Engineer: A tryptophan sits one residue from the end of our target, a DUF952 domain-containing protein from Streptomyces, and the nanobody binder gathers around it.

The target sequence is: MLFHVVPLDDWLHAPDRPYAPRALAEEGFIPCTADEELALAVADAHFRDAVGPVMALMIDERRLDARVCWEPAPRIHGRVNRSAVAGMLEVRRDADGRAVEFALWS

The starting nanobody, numbered sequentially along its chain, is: EVQLVESGGGLVQPGGSLRLSCAASGRPVSELNVGWFRQAPGQEREFVALITGIDGRTDYSDSAKGRFTISRDNAKNTVYLQMNSLKPEDTGVYFCAAWGPNQPTPTYWGQGTQVTVSS

The predicted pose of the binder on its target:
Amino acid sequence: MLFHVVPLDDWLHAPDRPYAPRALAEEGFIPCTADEELALAVADAHFRDAVGPVMALMIDERRLDARVCWEPAPRIHGRVNRSAVAGMLEVRRDADGRAVEFALWS
Amino acid sequence: EVQLVESGGGLVQPGGSLRLSCAASGRPVSELNVGWFRQAPGQEREFVALITGIDGRTDYSDSAKGRFTISRDNAKNTVYLQMNSLKPEDTGVYFCAAWGPNQPTPTYWGQGTQVTVSS
């Protein structure tokens, strides 16, 4: 299971197309983490100023069309077919924008 | 099974206002994450706004911020999109959508309602 942190409105952009964040265009890959705790740390480090909900996508590598490289961390080298996303968690943030836990998206 | 029916679309002049309604059935809207999407002719469908079920938080696309307000009436099981300061760029079919349990993408879609902003 790969985890990718994204603002909800970015995930919902162009919902009929494969997911292609700005990082893919700018860096050539989509950064992921191998576990939930690292994903929470990424949200804390890089998404403190996000205005809307921040999500962690749960991406099943076995359903993913794009290639994944595991050096030094998992990176997706292409767009994400939305059928590869098995679930989504919300990053709960405190008043200072610190990522404190995940909540179910339900 | 959740069903969504949009209404309230129409023809309006630039600067005008419309309120869209999304009547839900099958589950309470207080248990659903509900959003609005739109699609103009020749364009891809785009996100407009959403309201979360559990805590009623809202989120908006950049184009909607400051002009559109999403809200809900749990007693009527209905989600609303109040659209103010409408521009020709807001023209399109507006779809109500709802997420199923634990789904990253909307599971349920309405048929859409046409909004046309034209002088």
């Amino acid at each position: 299971m790969l985890f990718h942190v994204v603002p909800l409105d970015d995930w919902l952009h162009a919902p009929d197309r494969p997911y292609a964040p700005r990082a893919l265009a700018e860096e050539g890959f989509i950064p992921c983490t191998a576990d939930e705790e690292l994903a929470l740390a990424v949200a804390d480090a890089h998404f403190r100023d996000a205005v809307g909900p921040v999500m962690a996508l749960m991406i099943d590598e076995r359903r993913l069309d794009a290639r994944v490289c595991w050096e030094p961390a998992p990176r997706i080298h292409g767009r994400v077919n939305r059928s590869a996303v098995a679930g989504m968690l919300e990053v709960r943030r405190d008043a200072d924008g610190r990522a404190v836990e995940f909540a179910l998206w339900s | 099974e959740v069903q969504l029916v949009e209404s309230g679309g129409g023809l309006v002049q630039p600067g005008g206002s419309l309120r869209l309604s999304c009547a839900a059935s099958g589950r309470p809207v207080s248990e659903l994450n509900v959003g609005w999407f739109r699609q103009a002719p020749g364009q891809e469908r785009e996100f407009v706004a959403l309201i979360t079920g559990i805590d009623g938080r809202t989120d908006y696309s950049d184009s909607a911020k400051g002009r559109f307000t999403i809200s809900r009436d749990n007693a009527k099981n209905t989600v609303y999109l109040q659209m103010n300061s409408l521009k020709p760029e807001d023209t399109g079919v507006y779809f109500c959508a709802a997420w199923g349990p634990n789904q990253p993408t909307p599971t349920y879609w309405g048929q859409g309602t046409q909004v046309t902003v034209s002088s």

How do they meet?

Analyst: The structures and outcomes here are all computed predictions, not measurements. That tryptophan, target W105, touches the binder's N33, T52 and W99. Binder P104 lies against target W11, V85, G87 and M88, while framework residues F37 and F47 cover target L12.

Engineer: Round one edits T to R at position 52 in CDR2, where threonine rests on target W105. What happens?

Analyst: It outperforms the start in silico and becomes the parent sequence. R52 keeps the W105 contact and adds a salt bridge to target E90. Its long, positively tipped side chain probably serves both, though nearby hydrogen bonds also shift.

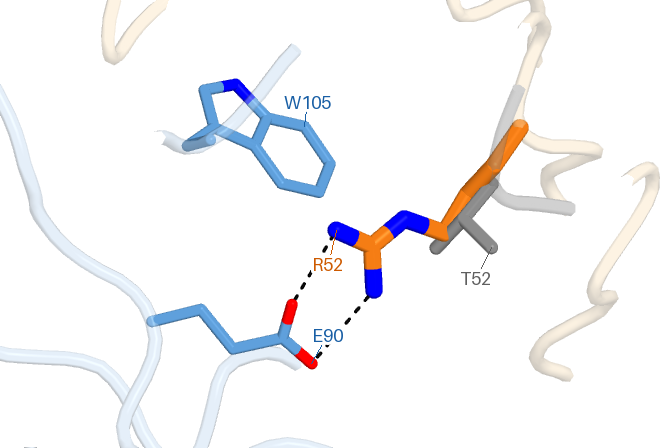
T to R at position 52 near target E90 and W105, with the old side chain gray, the new one orange and target residues blue. In every panel, a dashed line is a polar contact in that particular model; the text counts only contacts that most of the models share.

Engineer: Next come R to T at position 52, which touches target E90 and W105, and G to P at position 100, a CDR3 glycine with no stable contact.

Analyst: The pair is predicted to weaken binding. T52 keeps W105 but loses E90, and P100 makes no lasting contact. The missing bridge may matter, as may a stiffer loop.

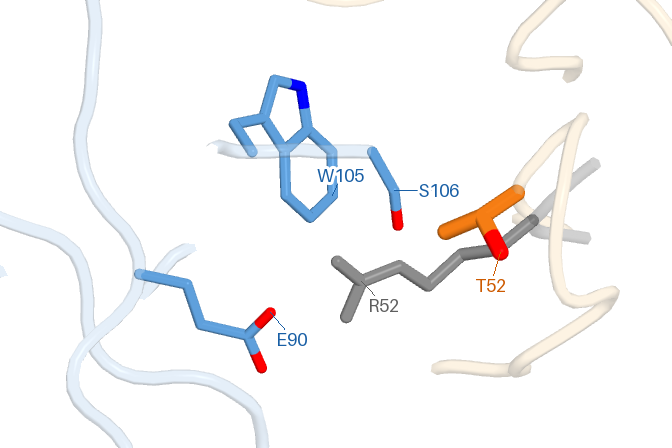
R to T at position 52, with target E90, W105 and S106.

Engineer: What about D to P at position 59 in CDR2 with W to Y at position 99 in CDR3? The aspartate touches target P53 near the like-charged D9, and the tryptophan lies against target W105.

Analyst: That underperforms in silico by a wide margin. P59 only grazes target L8 and D9, Y99 still meets W105, and binder R57 loses its bridge to E90. Backbone strain from proline or the smaller ring could be responsible.

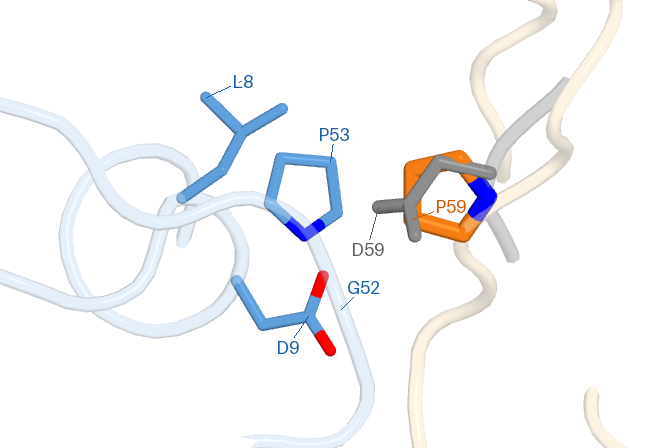
D to P at position 59, with target L8, D9, G52 and P53.

Engineer: Take R to Y at position 57, a CDR2 arginine bridging to target E90.

Analyst: Predicted binding weakens. Y57 settles against target G52 and P53 instead. The ring may fit this edge poorly, and it offers no charge to E90.

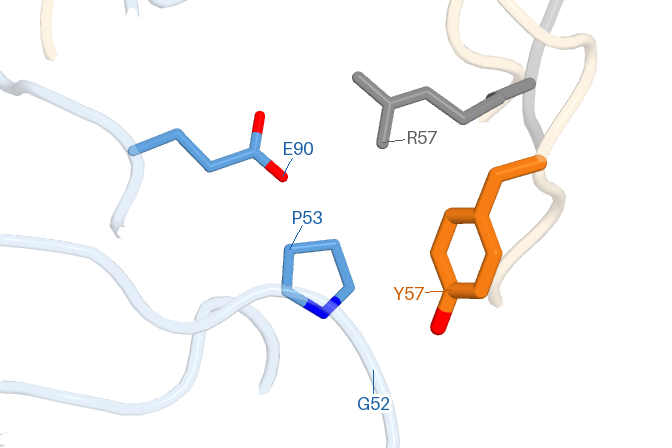
R to Y at position 57, with target G52, P53 and E90.

Engineer: And N to V at position 33 in CDR1, plus L to E at position 50 in CDR2? Both parent residues touch target W105.

Analyst: This is predicted to weaken binding greatly. No reliable pose emerges, so the new contacts are unknown. Burying a carboxylate beside the tryptophan could be costly, but the edits cannot be separated.

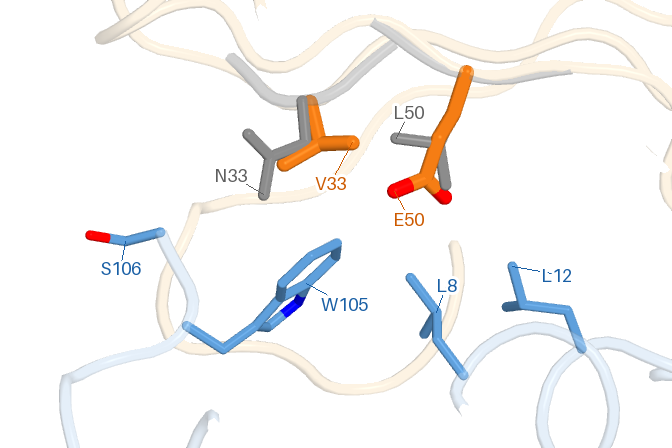
L to E at position 50 and N to V at position 33, laid onto the parent's pose with target L8, L12, W105 and S106.

Engineer: Suppose N to V at position 33 comes with W to S at position 99, again replacing two neighbors of target W105.

Analyst: The variant underperforms in silico. V33 still touches W105, while S99 holds no consistent contact. Losing the large aromatic surface is a plausible cause, though valine may contribute.

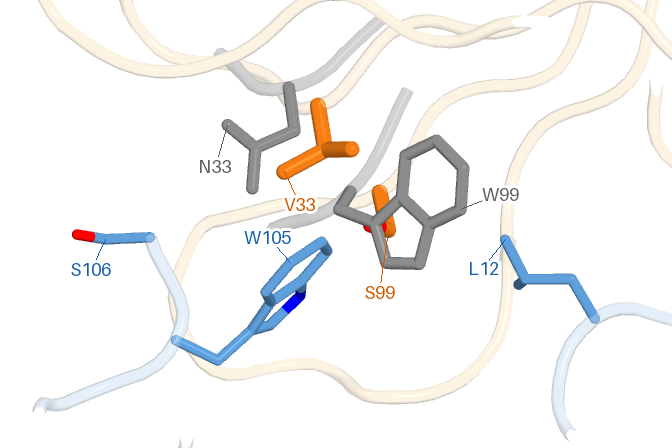
N to V at position 33 and W to S at position 99, with target L12, W105 and S106.

Engineer: How does N to D at position 33 fare alone, starting from that same contact with target W105?

Analyst: It is predicted to weaken binding. D33 leaves W105 to touch and hydrogen-bond with target S106. The shape hardly changes, so the negative charge probably suits this spot poorly.

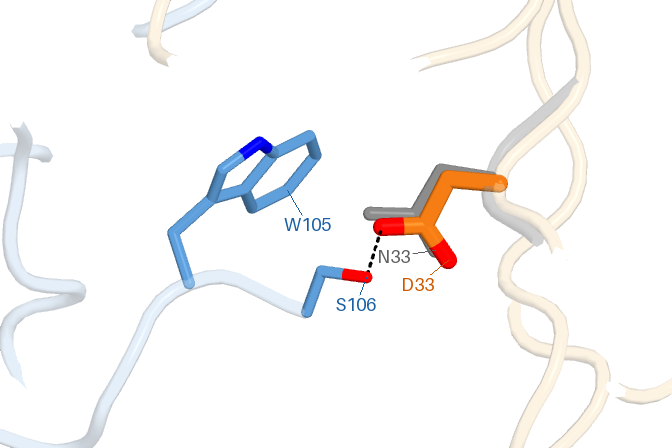
N to D at position 33, with target W105 and S106.

Engineer: This round pairs R to N at position 52 with D to N at position 59. The arginine meets target E90 and W105, and the aspartate sits by target P53 and D9.

Analyst: It ties in silico, so the parent sequence stays. N52 loses the bridge and only brushes target W105 and S106, while N59 hydrogen-bonds to D9. Relieving the repulsion at 59 may offset a loss at 52.

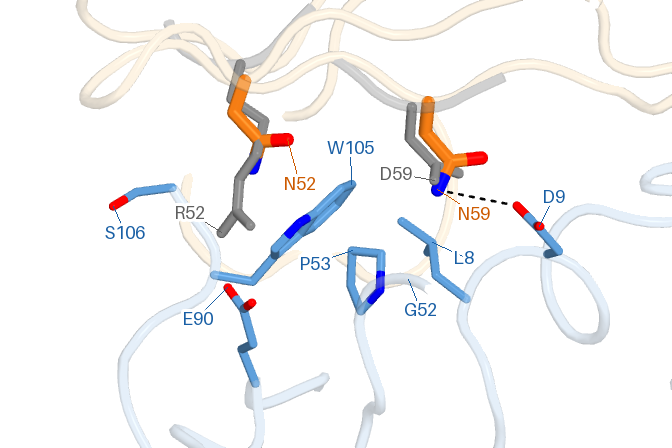
D to N at position 59 and R to N at position 52, with target L8, D9, G52, P53, E90, W105 and S106.

Engineer: Consider L to Y at position 50, which touches target W105, and D to G at position 59, which touches target P53.

Analyst: Together they underperform in silico. Y50 reaches target L8, P53 and W105 and hydrogen-bonds to E90, but G59 nearly loses P53, and binder Q103 drops its backbone hydrogen bond to W105. Crowding by tyrosine or flexibility from glycine might outweigh the added contacts.

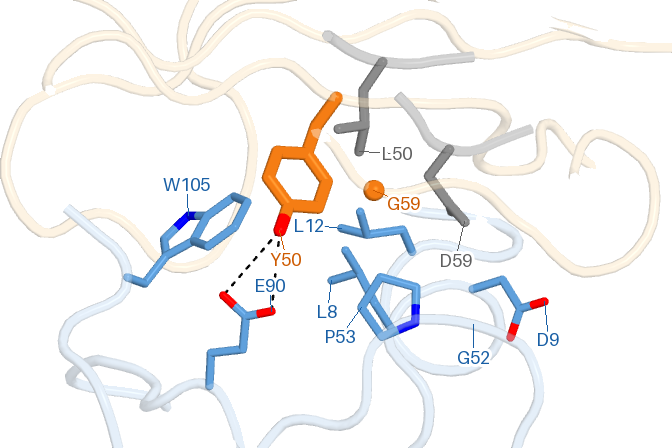
L to Y at position 50 and D to G at position 59, with target L8, D9, L12, G52, P53, E90 and W105.

Engineer: What of R to K at position 57 and T to S at position 105? The arginine bridges to target E90, and the CDR3 threonine rests on target R82.

Analyst: Predicted binding is about unchanged. K57 has no persistent contact, and S105 just skims target W11 and R82. The bridge from 57 therefore seems dispensable, and its loss may not explain the tyrosine result.

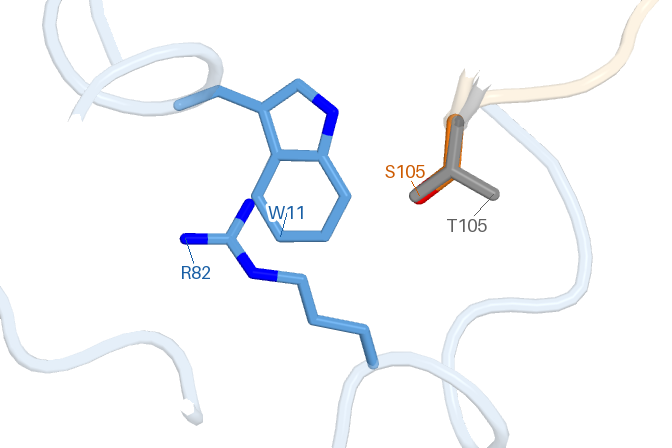
T to S at position 105, with target W11 and R82.

Engineer: Then T to E at position 105, where the threonine meets target R82?

Analyst: It performs on a par with the parent sequence in silico. E105 keeps that contact and forms a salt bridge with R82. Such a pair may barely repay the cost of shedding water.

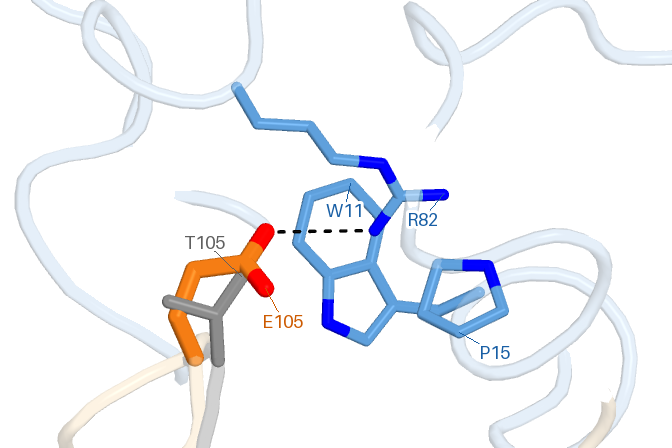
T to E at position 105, with target W11, P15 and R82.

Engineer: And D to E at position 59, beside target P53 and D9?

Analyst: No real change in binding is predicted. E59 lies against target L8 and P53 without the close approach to D9, but binder R52 and R45 lose their bridges to target E90 and D16. The effects may cancel.

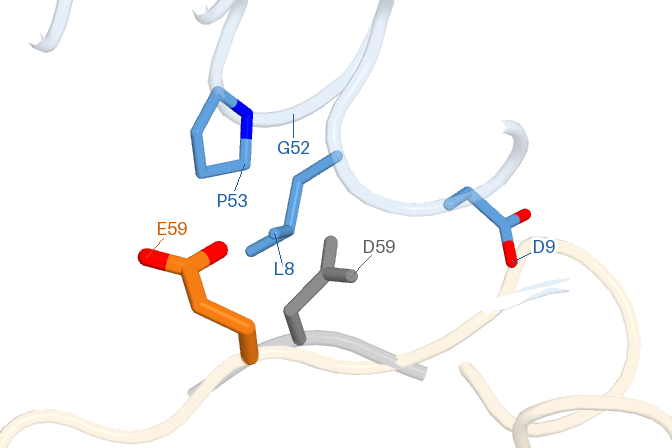
D to E at position 59, with target L8, D9, G52 and P53.

Engineer: Now T to L at position 105, replacing the threonine against target R82.

Analyst: Leucine is predicted to strengthen binding, and this becomes the parent sequence. Binder L105 touches both target W11 and R82. Since serine and glutamate bring no gain, the site probably rewards nonpolar bulk against the tryptophan ring and the arginine's carbon chain.

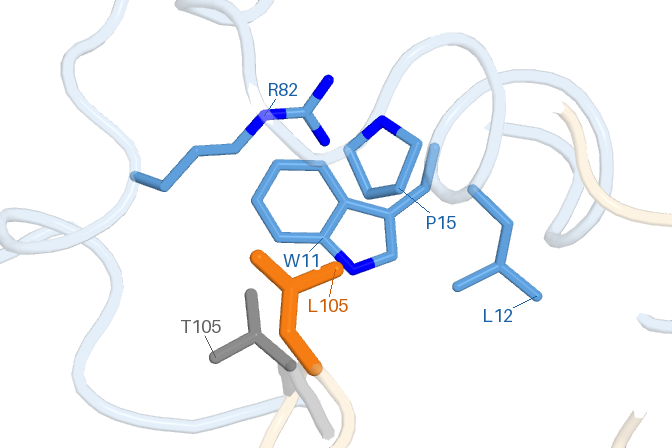
T to L at position 105, with target W11, L12, P15 and R82.

Engineer: What does R to K at position 52 do, given the arginine's bridge to target E90?

Analyst: It matches the parent sequence in silico, so arginine stays. K52 keeps the bridge, touches target W105 and hydrogen-bonds to its backbone, while binder Q103 loses its own bond there. Either long, positive side chain appears to serve.

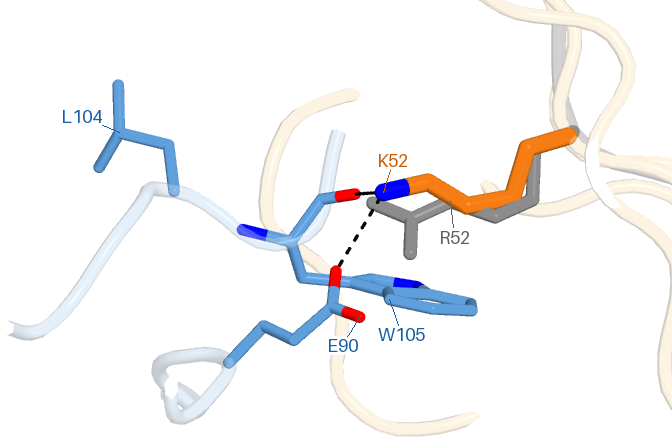
R to K at position 52, with target E90, L104 and W105.

Engineer: Take G to A at position 53 in CDR2 with N to G at position 102 in CDR3. The glycine has no regular contact, and the asparagine hydrogen-bonds to target S106.

Analyst: The combination outperforms in silico and is the new parent sequence. A53 still has no steady partner, and G102 lightly brushes target A86, G87 and W105. Binder N33 regains a hydrogen bond to the backbone of target S106, and binder R45 meets target P15. The loops may settle more comfortably, but neither edit can be credited alone.

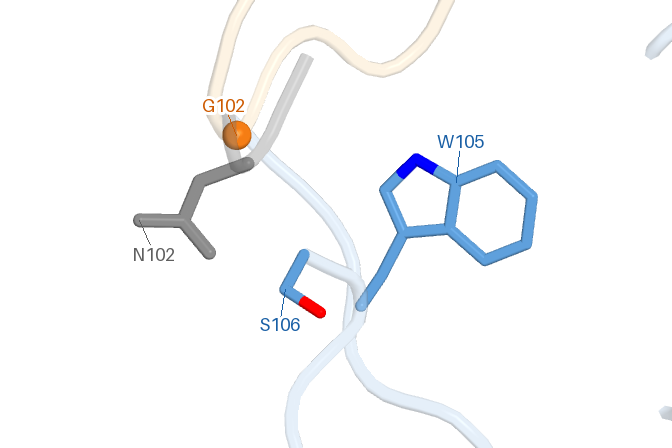
N to G at position 102, with target W105 and S106.

Engineer: What about P to R at position 104? This CDR3 proline sits against target W11, V85, G87 and M88, with a backbone hydrogen bond to W11.

Analyst: A large weakening of binding is predicted. R104 keeps that bond and adds one to the backbone of V85, but no longer packs against W11, and binder N33 loses target W105 and S106. Proline's compact, rigid ring probably both fills this hollow and shapes the loop.

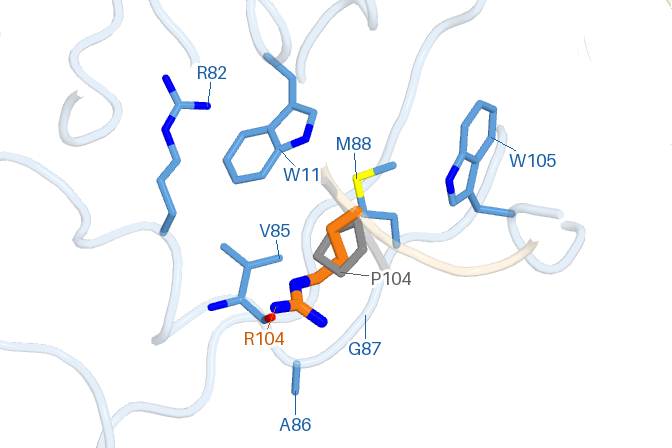
P to R at position 104, with target W11, R82, V85, A86, G87, M88 and W105.

Engineer: Which design is best overall?

Analyst: The one carrying T to R at position 52, G to A at position 53, N to G at position 102 and T to L at position 105. It far outperforms the start in silico, with a confidently modelled interface.

Its sequence is: EVQLVESGGGLVQPGGSLRLSCAASGRPVSELNVGWFRQAPGQEREFVALIRAIDGRTDYSDSAKGRFTISRDNAKNTVYLQMNSLKPEDTGVYFCAAWGPGQPLPTYWGQGTQVTVSS

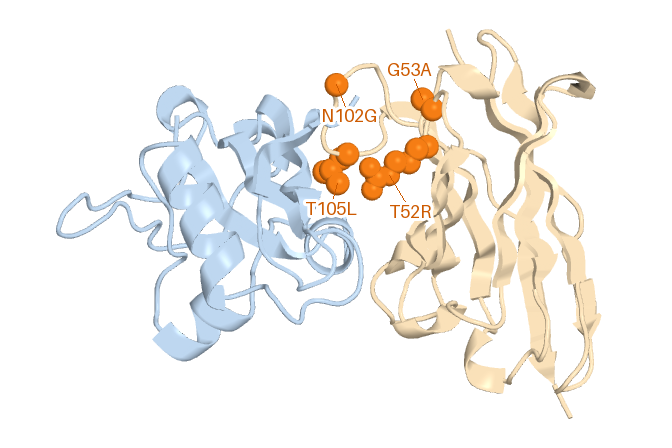
The final complex, with the target pale blue, the binder pale orange and side chains that differ from the start as orange spheres.

Engineer: So what does this target want from a binder?

Analyst: The predictions favor covering its two tryptophans. Target W11 takes a compact proline at binder position 104 and a nonpolar leucine at 105. Target W105 takes neutral N33, aliphatic L50 and aromatic W99, though the evidence for 50 and 99 comes only from paired edits. Arginine or lysine at 52 suits target E90, and alanine at 53 with glycine at 102 is favored as a pair. Framework F37 and F47 cover target L12, and E44 pairs with target R17, but those positions are untested.

The predictions argue against arginine at 104, aspartate at 33 and tyrosine at 57, and more tentatively against changing 50, shrinking 99, or placing proline or glycine at 59. An added salt bridge or hydrogen bond does not by itself guarantee stronger predicted binding.